A tyrosine on one helix of the target, the ferric uptake regulation protein from Alphaproteobacteria, offered a binder both a broad aromatic ring and a hydroxyl group able to form hydrogen bonds. An 88-residue helical minibinder was modelled against this site. All structures and binding effects described here were predicted by computation, and none was measured in a laboratory.

Target sequence: MAHADAHTHIHANTPCSPQDVETFLAEAEALAAQRGQRLTKIRRKVLRLLLESDEPSKAYDLLANLDGEGAAKPPTVYRALDFLQEQGLAHKIESLNAYVACGHTSHKHSAVFLICEKCGAAEELHAVATNDALKAETAAAGFQVRQAVIEARGICRDCAA

Starting binder: GKSPQQLYNDYANEFMELDDPEDYSSEKGLKKTAKLYKKVERLYKKTKDKKLKKKIKKLMEDIEDFYKESVKKYEKKKAKKKKKKKKQ

The predicted pose of the binder on its target:
């Protein structure tokens, strides 16, 4: 039996519950293994930090939180972030020079991020109409879109109140 | 004028770009690293927000550790040069 739950229709790059974090990490590990890759201890820790954050994470802040994991160095963090982005598990928000965990493990479409200029919160939208419009306009230009990231900057509901 | 948070983000990114103490184990590299430390130190002194001040302090410590490692490598290079000259 399937029924709609209105409270689960909107997904954002908000902190996951502890149970959701562990589920996501297990799925990420399985995905990497399917591709002949490994979610190493450092890669797993970086992904966990992204999932536990309530705002996009800066590379240095990730490094600073890895001190307890040994002598992590900047290349270690960047290599982990590169890996996670290659796997579709993380996105870089260029306007913030910051990273978020991907809320969807297997998508080929555009991601729309709403970024609050006041608090720095980021929300990922499943913007079906926007994606359809992008497909139509790019197809008219003869371009096959494989992936797109749209960053919209503004004021979130909480900061606007 | 940039806010203290914006300056912290800039300096933290500047630190991440240094990458390897070996690449900064020269007089020029040591000077560049020391200049970054001084900029972060000035930001620390004028920042009032306690949460941000703690982050800036951690960044200062990380830059200091990078500098010390760069100095060690620089001293090692100088010692090797002196040994090589004496073997001629």
């Amino acid at each position: 039996m399937a029924h709609a739950d209105a409270h689960t229709h909107i997904h954002a790059n908000t902190p996951c519950s502890p149970q959701d974090v562990e589920t996501f990490l297990a799925e990420a590990e399985a995905l990497a293994a399917q591709r002949g890759q490994r979610l190493t201890k450092i890669r797993r820790k970086v992904l966990r930090l992204l999932l536990e954050s309530d705002e996009p994470s800066k590379a240095y802040d990730l490094l600073a939180n890895l001190d307890g994991e040994g002598a992590a160095k900047p290349p270690t963090v960047y290599r982990a972030l590169d890996f996670l982005q290659e796997q579709g598990l993380a996105h870089k928000i260029e306007s913030l020079n910051a990273y978020v965990a991907c809320g969807h493990t297997s998508h080929k479409h555009s991601a729309v991020f709403l970024i609050c200029e006041k608090c720095g919160a980021a929300e990922e939208l499943h913007a079906v109409a926007t994606n359809d419009a992008l497909k139509a306009e790019t197809a008219a230009a003869g371009f096959q879109v494989r992936q797109a990231v749209i960053e919209a900057r503004g004021i979130c509901r909480d900061c606007a109140a | 004028g940039k806010s203290p948070q914006q300056l912290y983000n800039d300096y933290a990114n500047e630190f991440m770009e240094l990458d390897d103490p070996e690449d900064y184990s020269s007089e020029k590299g040591l000077k560049k690293t020391a200049k970054l430390y001084k900029k972060v130190e000035r930001l620390y002194k004028k920042t009032k927000d306690k949460k941000l001040k703690k982050k800036i302090k951690k960044l200062m410590e990380d830059i200091e550790d990078f500098y010390k490692e760069s100095v060690k490598k620089y001293e090692k290079k100088k010692a090797k040069k002196k040994k090589k000259k004496k073997k001629q």

The tyrosine was the target's Tyr60. In the starting model, binder residues Tyr8, Ala12, Phe15 and Met16 of helix 1 gathered around it, with Leu59 and Asp62 of helix 3. Nearby, the binder's Asp19 lay against target Pro75, and its Lys58 formed a salt bridge with target Asp67. Each round mutated the best design so far, called the reference, and was compared with it. All mutations were in the binder.

## Round 1: Met16Trp

Met16Trp weakened predicted binding. The methionine had reached from helix 1 into a largely nonpolar patch formed by the target's Ala59, Tyr60, Leu63, Pro74 and Tyr78. With tryptophan, the binder could not be placed reliably. A flexible methionine can follow an uneven surface, and the rigid indole probably could not. The starting design remained the reference.

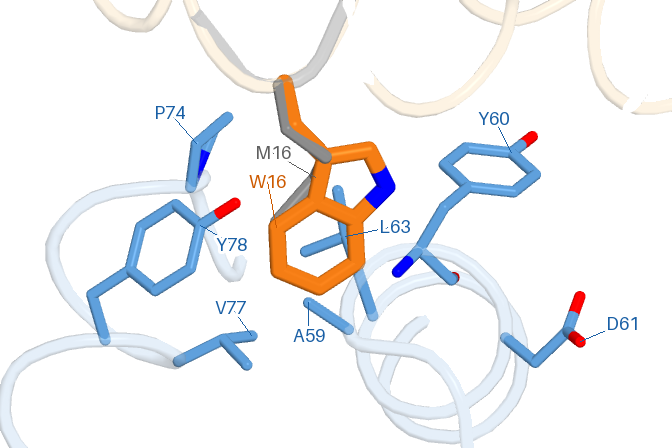
Met16Trp laid onto the earlier pose, with the old side chain gray, the new one orange and target residues, including Tyr60, Leu63 and Tyr78, blue. These views use one predicted model apiece and draw its polar contacts as dashes; only those that persist from model to model count as bonds in the text.

## Round 2: Phe66Tyr

Phe66Tyr was predicted to be advantageous and entered the reference. It added a hydroxyl to a ring on helix 3, but neither ring made lasting contact with the target at this stage, so the contacts did not explain the gain.

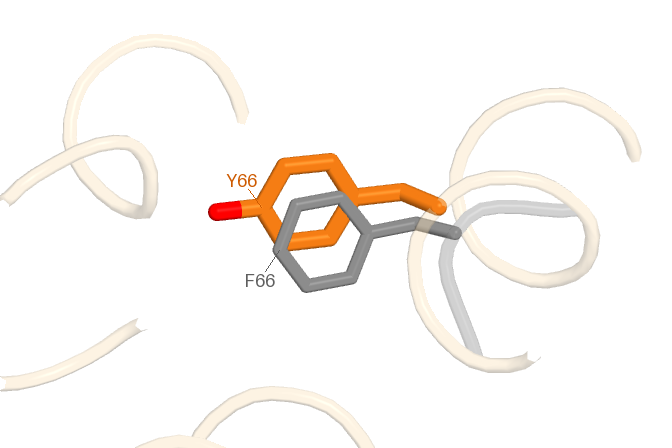
Phe66Tyr, with no target residue close enough to be drawn.

## Round 3: Ala12Arg, Met16Leu and Lys58Leu

With Ala12Arg, Met16Leu and Lys58Leu, predicted affinity fell sharply, and the variant was discarded. All three original residues had engaged target Tyr60: Ala12 and Met16 by packing, and Lys58 now through a backbone hydrogen bond. The variant had no dependable binding mode. Arginine may have crowded the ring, or branched leucine may have fitted the methionine's patch poorly, but the effects could not be separated.

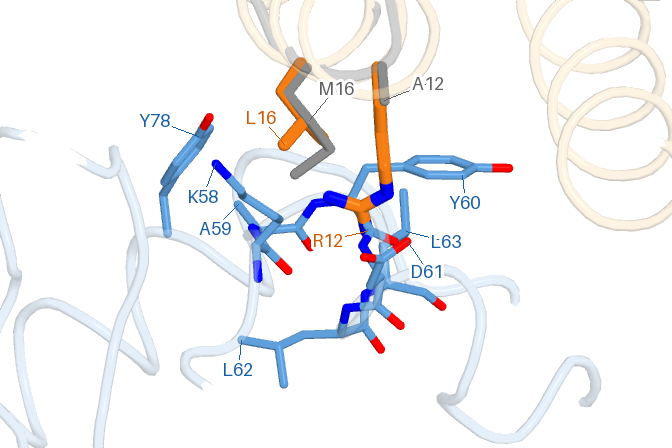
Met16Leu and Ala12Arg laid onto the earlier pose, near target Ala59, Tyr60, Leu63 and Tyr78.

## Round 4: Tyr8Val and Asp62Phe

The variant carrying Tyr8Val and Asp62Phe was predicted to bind worse and was set aside. Tyr8 had rested against target Tyr60 and hydrogen-bonded to target Asp61, whereas the shorter valine held neither contact. Phe62 gave up the aspartate's hydrogen bond to Tyr60 but spread across the target's Tyr60, Leu63 and Ala64. Elsewhere, binder Phe15 gained target Pro74, and binder Lys58 lost its backbone bond. The added nonpolar contact apparently did not make up for the losses.

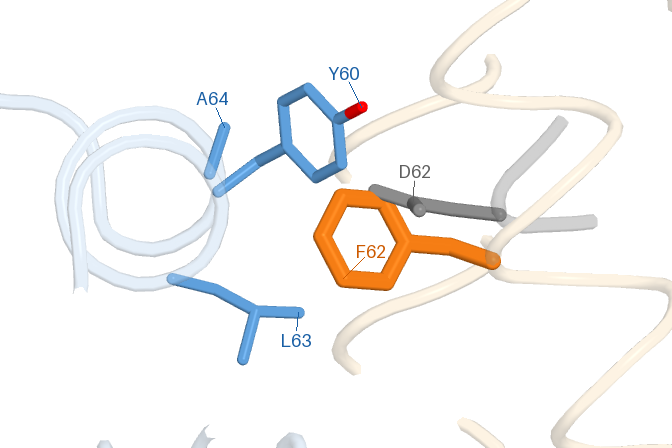
Asp62Phe beside target Tyr60, Leu63 and Ala64.

## Round 5: Ala12Glu

Ala12Glu decreased predicted affinity and was not kept. The alanine's methyl group had sat against target Tyr60. With glutamate, the binder adopted a different pose, in which the new carboxylate formed salt bridges with target Arg43 and Arg79. A longer, charged side chain probably could not be accommodated beside the ring, and new ion pairs did not make the alternative a better complex.

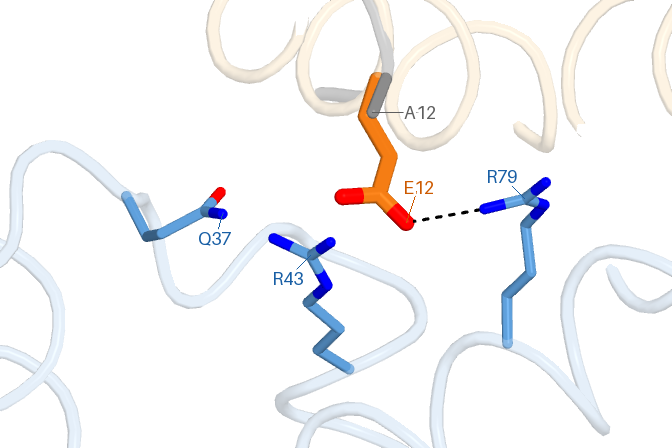
Ala12Glu near target Gln37, Arg43 and Arg79, with the old binder laid onto the new pose.

## Round 6: Asp19Thr, Lys58Arg and Leu59Met

Together, Asp19Thr, Lys58Arg and Leu59Met were predicted to be severely damaging, so the reference stood. Asp19, in the loop after helix 1, no longer had a regular target partner. The binder's Lys58 and Leu59 both made backbone hydrogen bonds to target Tyr60, and the leucine also leaned on it. The variant's placement was uncertain. Although the helix 3 substitutions preserved charge and nonpolar character, their altered shapes were plausible, unproven causes.

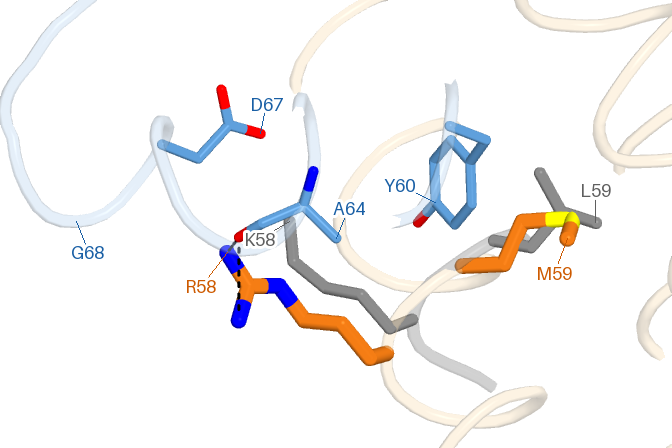
Lys58Arg and Leu59Met near target Tyr60, Ala64 and Asp67.

## Round 7: Asn9Glu, Asp20Leu and Lys76Asp

Predicted binding was stronger with Asn9Glu, Asp20Leu and Lys76Asp, and all three were carried forward. On helix 1, Asn9 had only grazed the target's Lys58, while Glu9 formed a salt bridge with it. Loop position 20 and helix 3 position 76 had no consistent target contact before or after. The charge pair was the most visible explanation, although it was never tested alone.

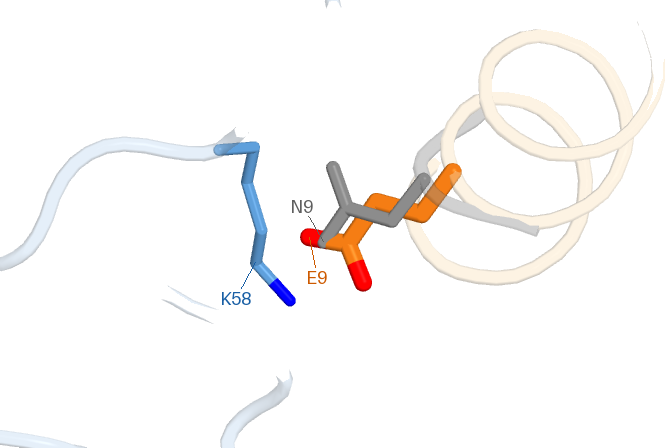
Asn9Glu beside the target's Lys58.

## Round 8: Asp19Pro

Asp19Pro left predicted affinity essentially unchanged and was not adopted. Neither residue engaged the target, though the neighboring binder Leu20 came to lie against target Pro75. Proline restricts the backbone and may have repositioned the loop, without a clear net benefit.

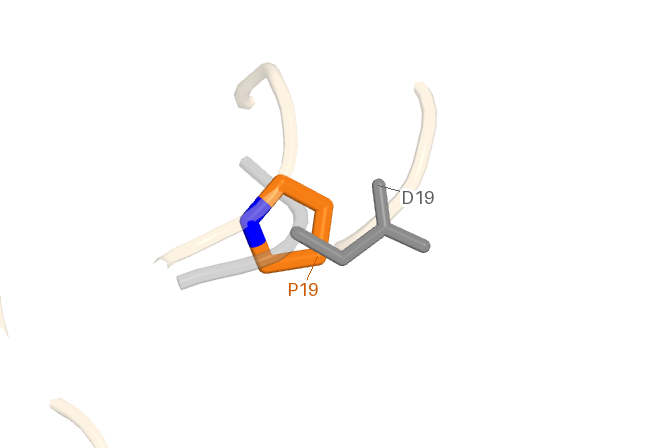
Asp19Pro, with no target residue near enough to be shown.

## Round 9: Leu59Ala and Glu61Lys

Leu59Ala with Glu61Lys was predicted to bind more weakly, and the pair was dropped. Alanine still touched target Tyr60, but the backbone hydrogen bond made by Leu59 disappeared. Binder position 61 stayed out of the interface with either charge. Reduced support for the tyrosine was the likelier cause, though the charge reversal could have contributed.

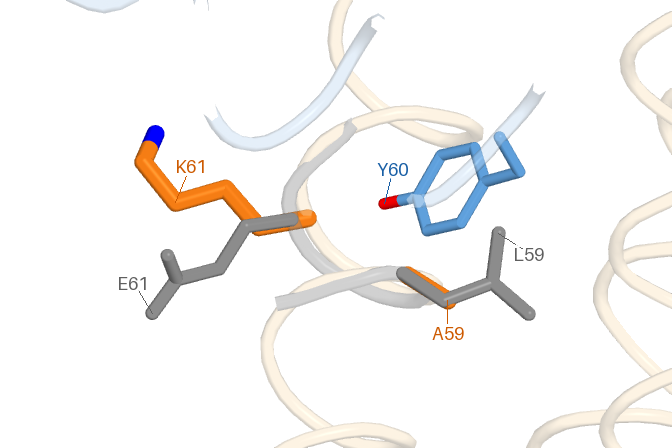
Leu59Ala and Glu61Lys, with target Tyr60.

## Round 10: Tyr8Phe, Lys35Arg and Asp62Ile

Predicted affinity increased with Tyr8Phe, Lys35Arg and Asp62Ile, giving a new reference. Phe8 kept the packing against target Tyr60 while losing the hydrogen bond to target Asp61. Ile62 traded the aspartate's hydrogen bond for nonpolar contact with target Tyr60 and Ala64. Position 35, on helix 2, remained away from the interface. Binder Phe15 shifted from Tyr60 to target Leu63, and binder Leu59 lost its backbone bond.

These hydrogen bonds were evidently dispensable. Round 4 had also made position 62 nonpolar, so the contrast may have reflected the ring retained at position 8, a better fit of isoleucine than phenylalanine at 62, or both.

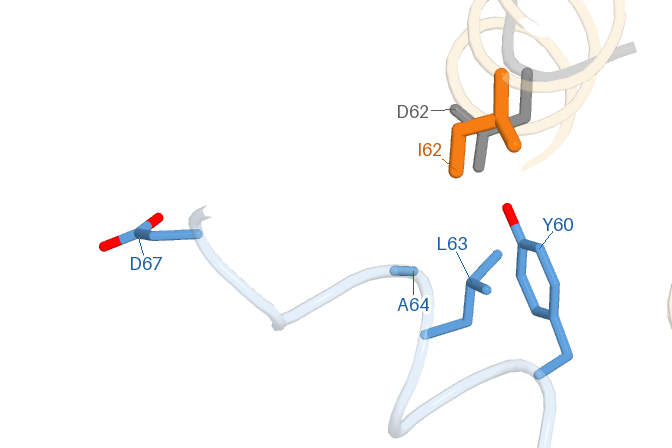
Asp62Ile beside target Tyr60, Leu63, Ala64 and Asp67.

## Round 11: Ser70Ala and Lys78Leu

Ser70Ala and Lys78Leu were predicted to be tolerated, with no clear gain, and the reference was retained. Neither helix 3 position held onto the target in either design. A hydrogen bond between binder Asn13 and target Asn97 vanished, suggesting that it contributed little.

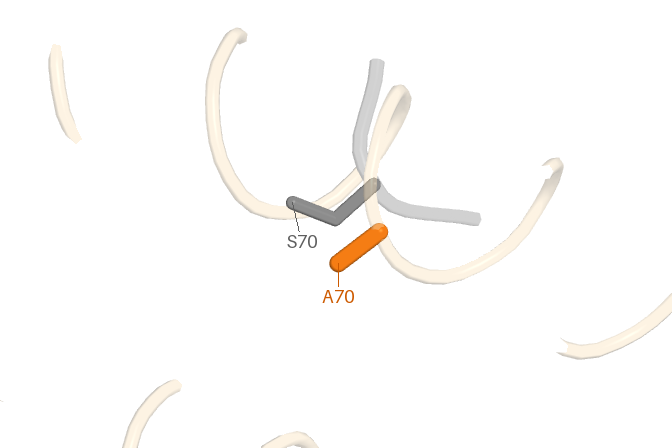
Ser70Ala, with no target residue within drawing range.

## Round 12: Leu59Val

Leu59Val made predicted binding weaker and was rejected. Valine, one carbon shorter, lost the leucine's contact with target Tyr60, and binder Ile62 lost its contact with that residue too. This single mutation suggested that leucine's particular shape helped seat helix 3, consistent with the poorer predictions for the variants containing alanine or methionine there.

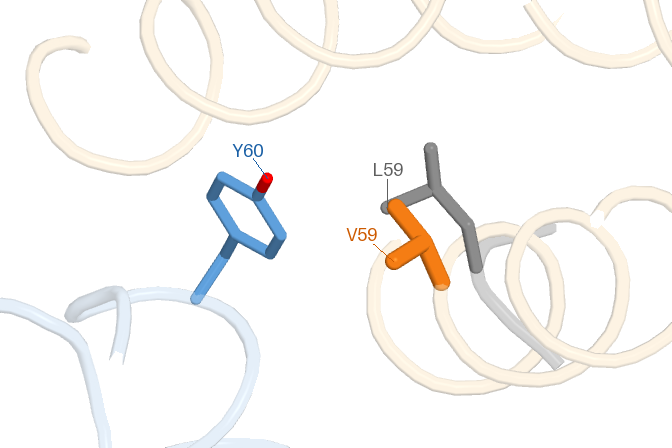
Leu59Val beside target Tyr60.

## Round 13: Phe15Leu, Met16Tyr and Lys73Tyr

The combination of Phe15Leu, Met16Tyr and Lys73Tyr was predicted to bind far worse and went no further. Phe15 had covered target Leu63 and Pro74, and Met16 had occupied its usual patch, which by now included target Val77. The binder's Lys73 had no stable partner on the target. No trustworthy complex emerged. A rigid ring at position 16 recalled round 1, although shrinking Phe15 could also have mattered.

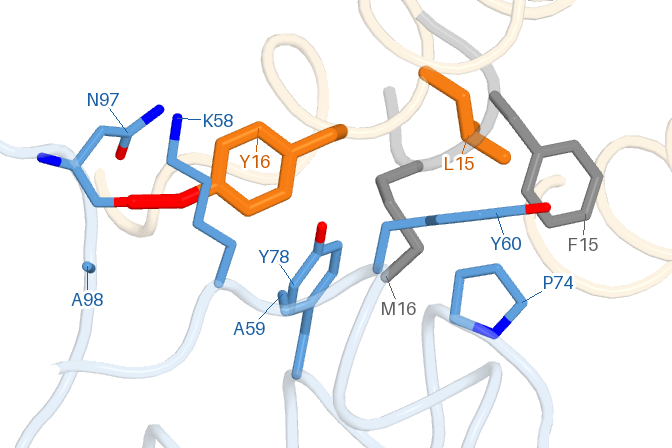
Met16Tyr and Phe15Leu near target Ala59, Tyr60, Pro74 and Tyr78.

## Round 14: Glu22Asp, Tyr24Glu and Lys73Glu

Glu22Asp, Tyr24Glu and Lys73Glu made little difference to predicted binding and were not retained. Loop positions 22 and 24 stayed clear of the target. On helix 3, the binder's new Glu73 formed a salt bridge with the target's Lys73. Exposed ion pairs compete with water, which may be why this one brought no evident benefit.

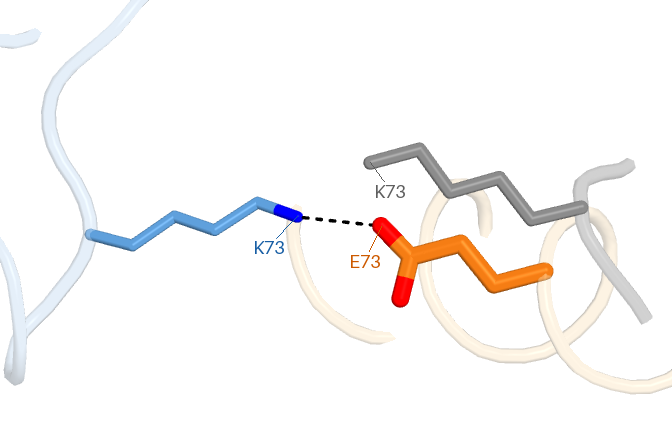
The binder's Lys73Glu beside the target's Lys73.

## Round 15: Ala12Val, Glu22Ile and Glu69Pro

A large decrease in predicted affinity followed Ala12Val, Glu22Ile and Glu69Pro, leaving the reference unchanged. Ala12 had nestled against target Tyr60, Glu69 had paired with target Lys73, and Glu22 had been outside the interface. The variant found no convincing position on the target. Valine may have been too bulky beside the ring, while proline removed a charge and could have distorted helix 3. Either might have accounted for the loss.

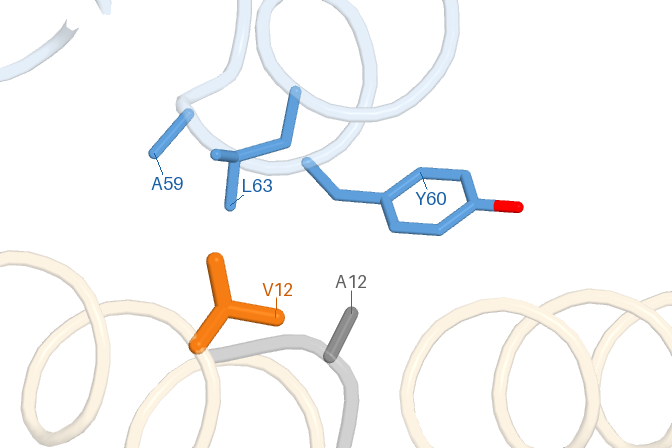
Ala12Val near target Ala59, Tyr60 and Leu63.

## Round 16: Gln6Glu and Asp19Pro

With Gln6Glu and Asp19Pro, the binder was predicted to bind more tightly, and it became the reference. Position 6, on helix 1, did not engage the target in either form. Unlike the aspartate, Pro19 brushed target Pro75, and binder Leu20 and Pro21 settled against target Lys73. The bond from binder Asn13 to target Asn97 was lost. A better-placed loop was a reasonable inference, but Asp19Pro alone had been neutral in round 8, so the gain may have depended on Glu6 or on the mutations adopted in between.

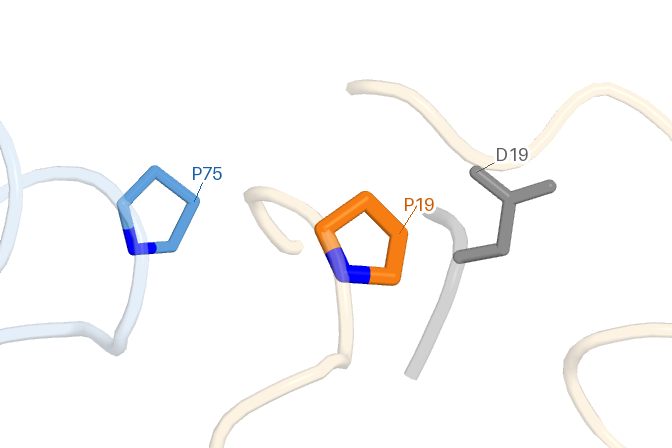
Asp19Pro beside target Pro75, with the old binder laid onto the new pose.

## Round 17: Phe8Glu and Lys58Gly

Phe8Glu and Lys58Gly greatly weakened predicted binding and were discarded. Phe8 had lain against target Tyr60, while the binder's Lys58 had only skimmed target Tyr60 and Ala64. The variant could not be positioned with any certainty. Replacing the ring with a carboxylate probably removed useful packing, and glycine may have loosened helix 3, but their shares were unresolved.

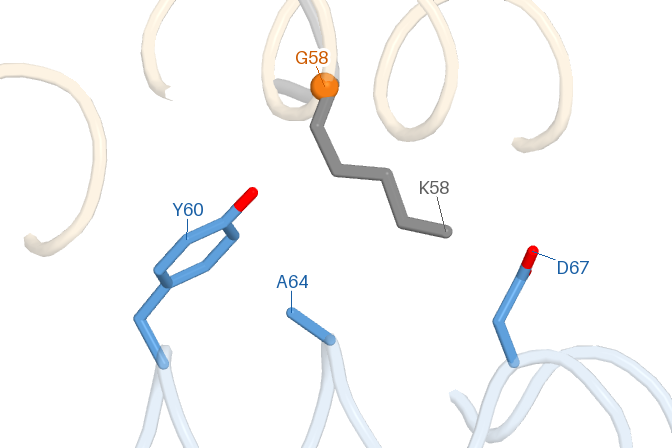
Lys58Gly laid onto the earlier pose, near target Tyr60, Ala64 and Asp67.

## The final design

The round 16 design was the best overall, with a confidently modelled interface and far stronger predicted binding than the start. It carried Gln6Glu, Tyr8Phe, Asn9Glu, Asp19Pro, Asp20Leu, Lys35Arg, Asp62Ile, Phe66Tyr and Lys76Asp.

Final binder: GKSPQELFEDYANEFMELPLPEDYSSEKGLKKTARLYKKVERLYKKTKDKKLKKKIKKLMEIIEDYYKESVKKYEDKKAKKKKKKKKQ

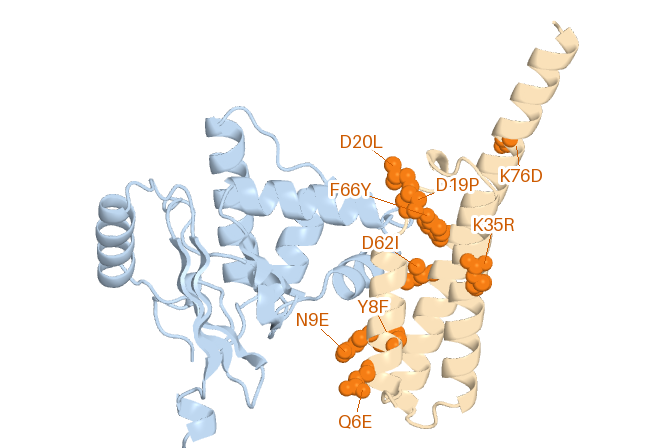
The whole final complex, with the target pale blue, the binder pale orange and side chains that differ from the start as orange spheres.

## What the target asked of a binder

The predictions favored a close, nonpolar enclosure of target Tyr60, with an aromatic ring at binder position 8, a small alanine at 12, leucine at 59 and isoleucine at 62. They also favored flexible methionine at 16, reaching toward the target's Leu63, Pro74, Val77 and Tyr78, with Phe15 alongside. At the edge, the binder's Leu20, Pro21 and Tyr66 lay against target Lys73, and its Glu69 supplied an opposite charge, although the separate value of these contacts was not established.

Single mutations argued most directly against tryptophan at 16, glutamate at 12 and valine at 59. Combined mutations also counselled against losing the ring at 8, enlarging Ala12, otherwise replacing Met16 or binder Lys58, and putting proline or glycine into helix 3. Overall, the predictions favored preserving the fit around the target's tyrosine over adding hydrogen bonds or salt bridges.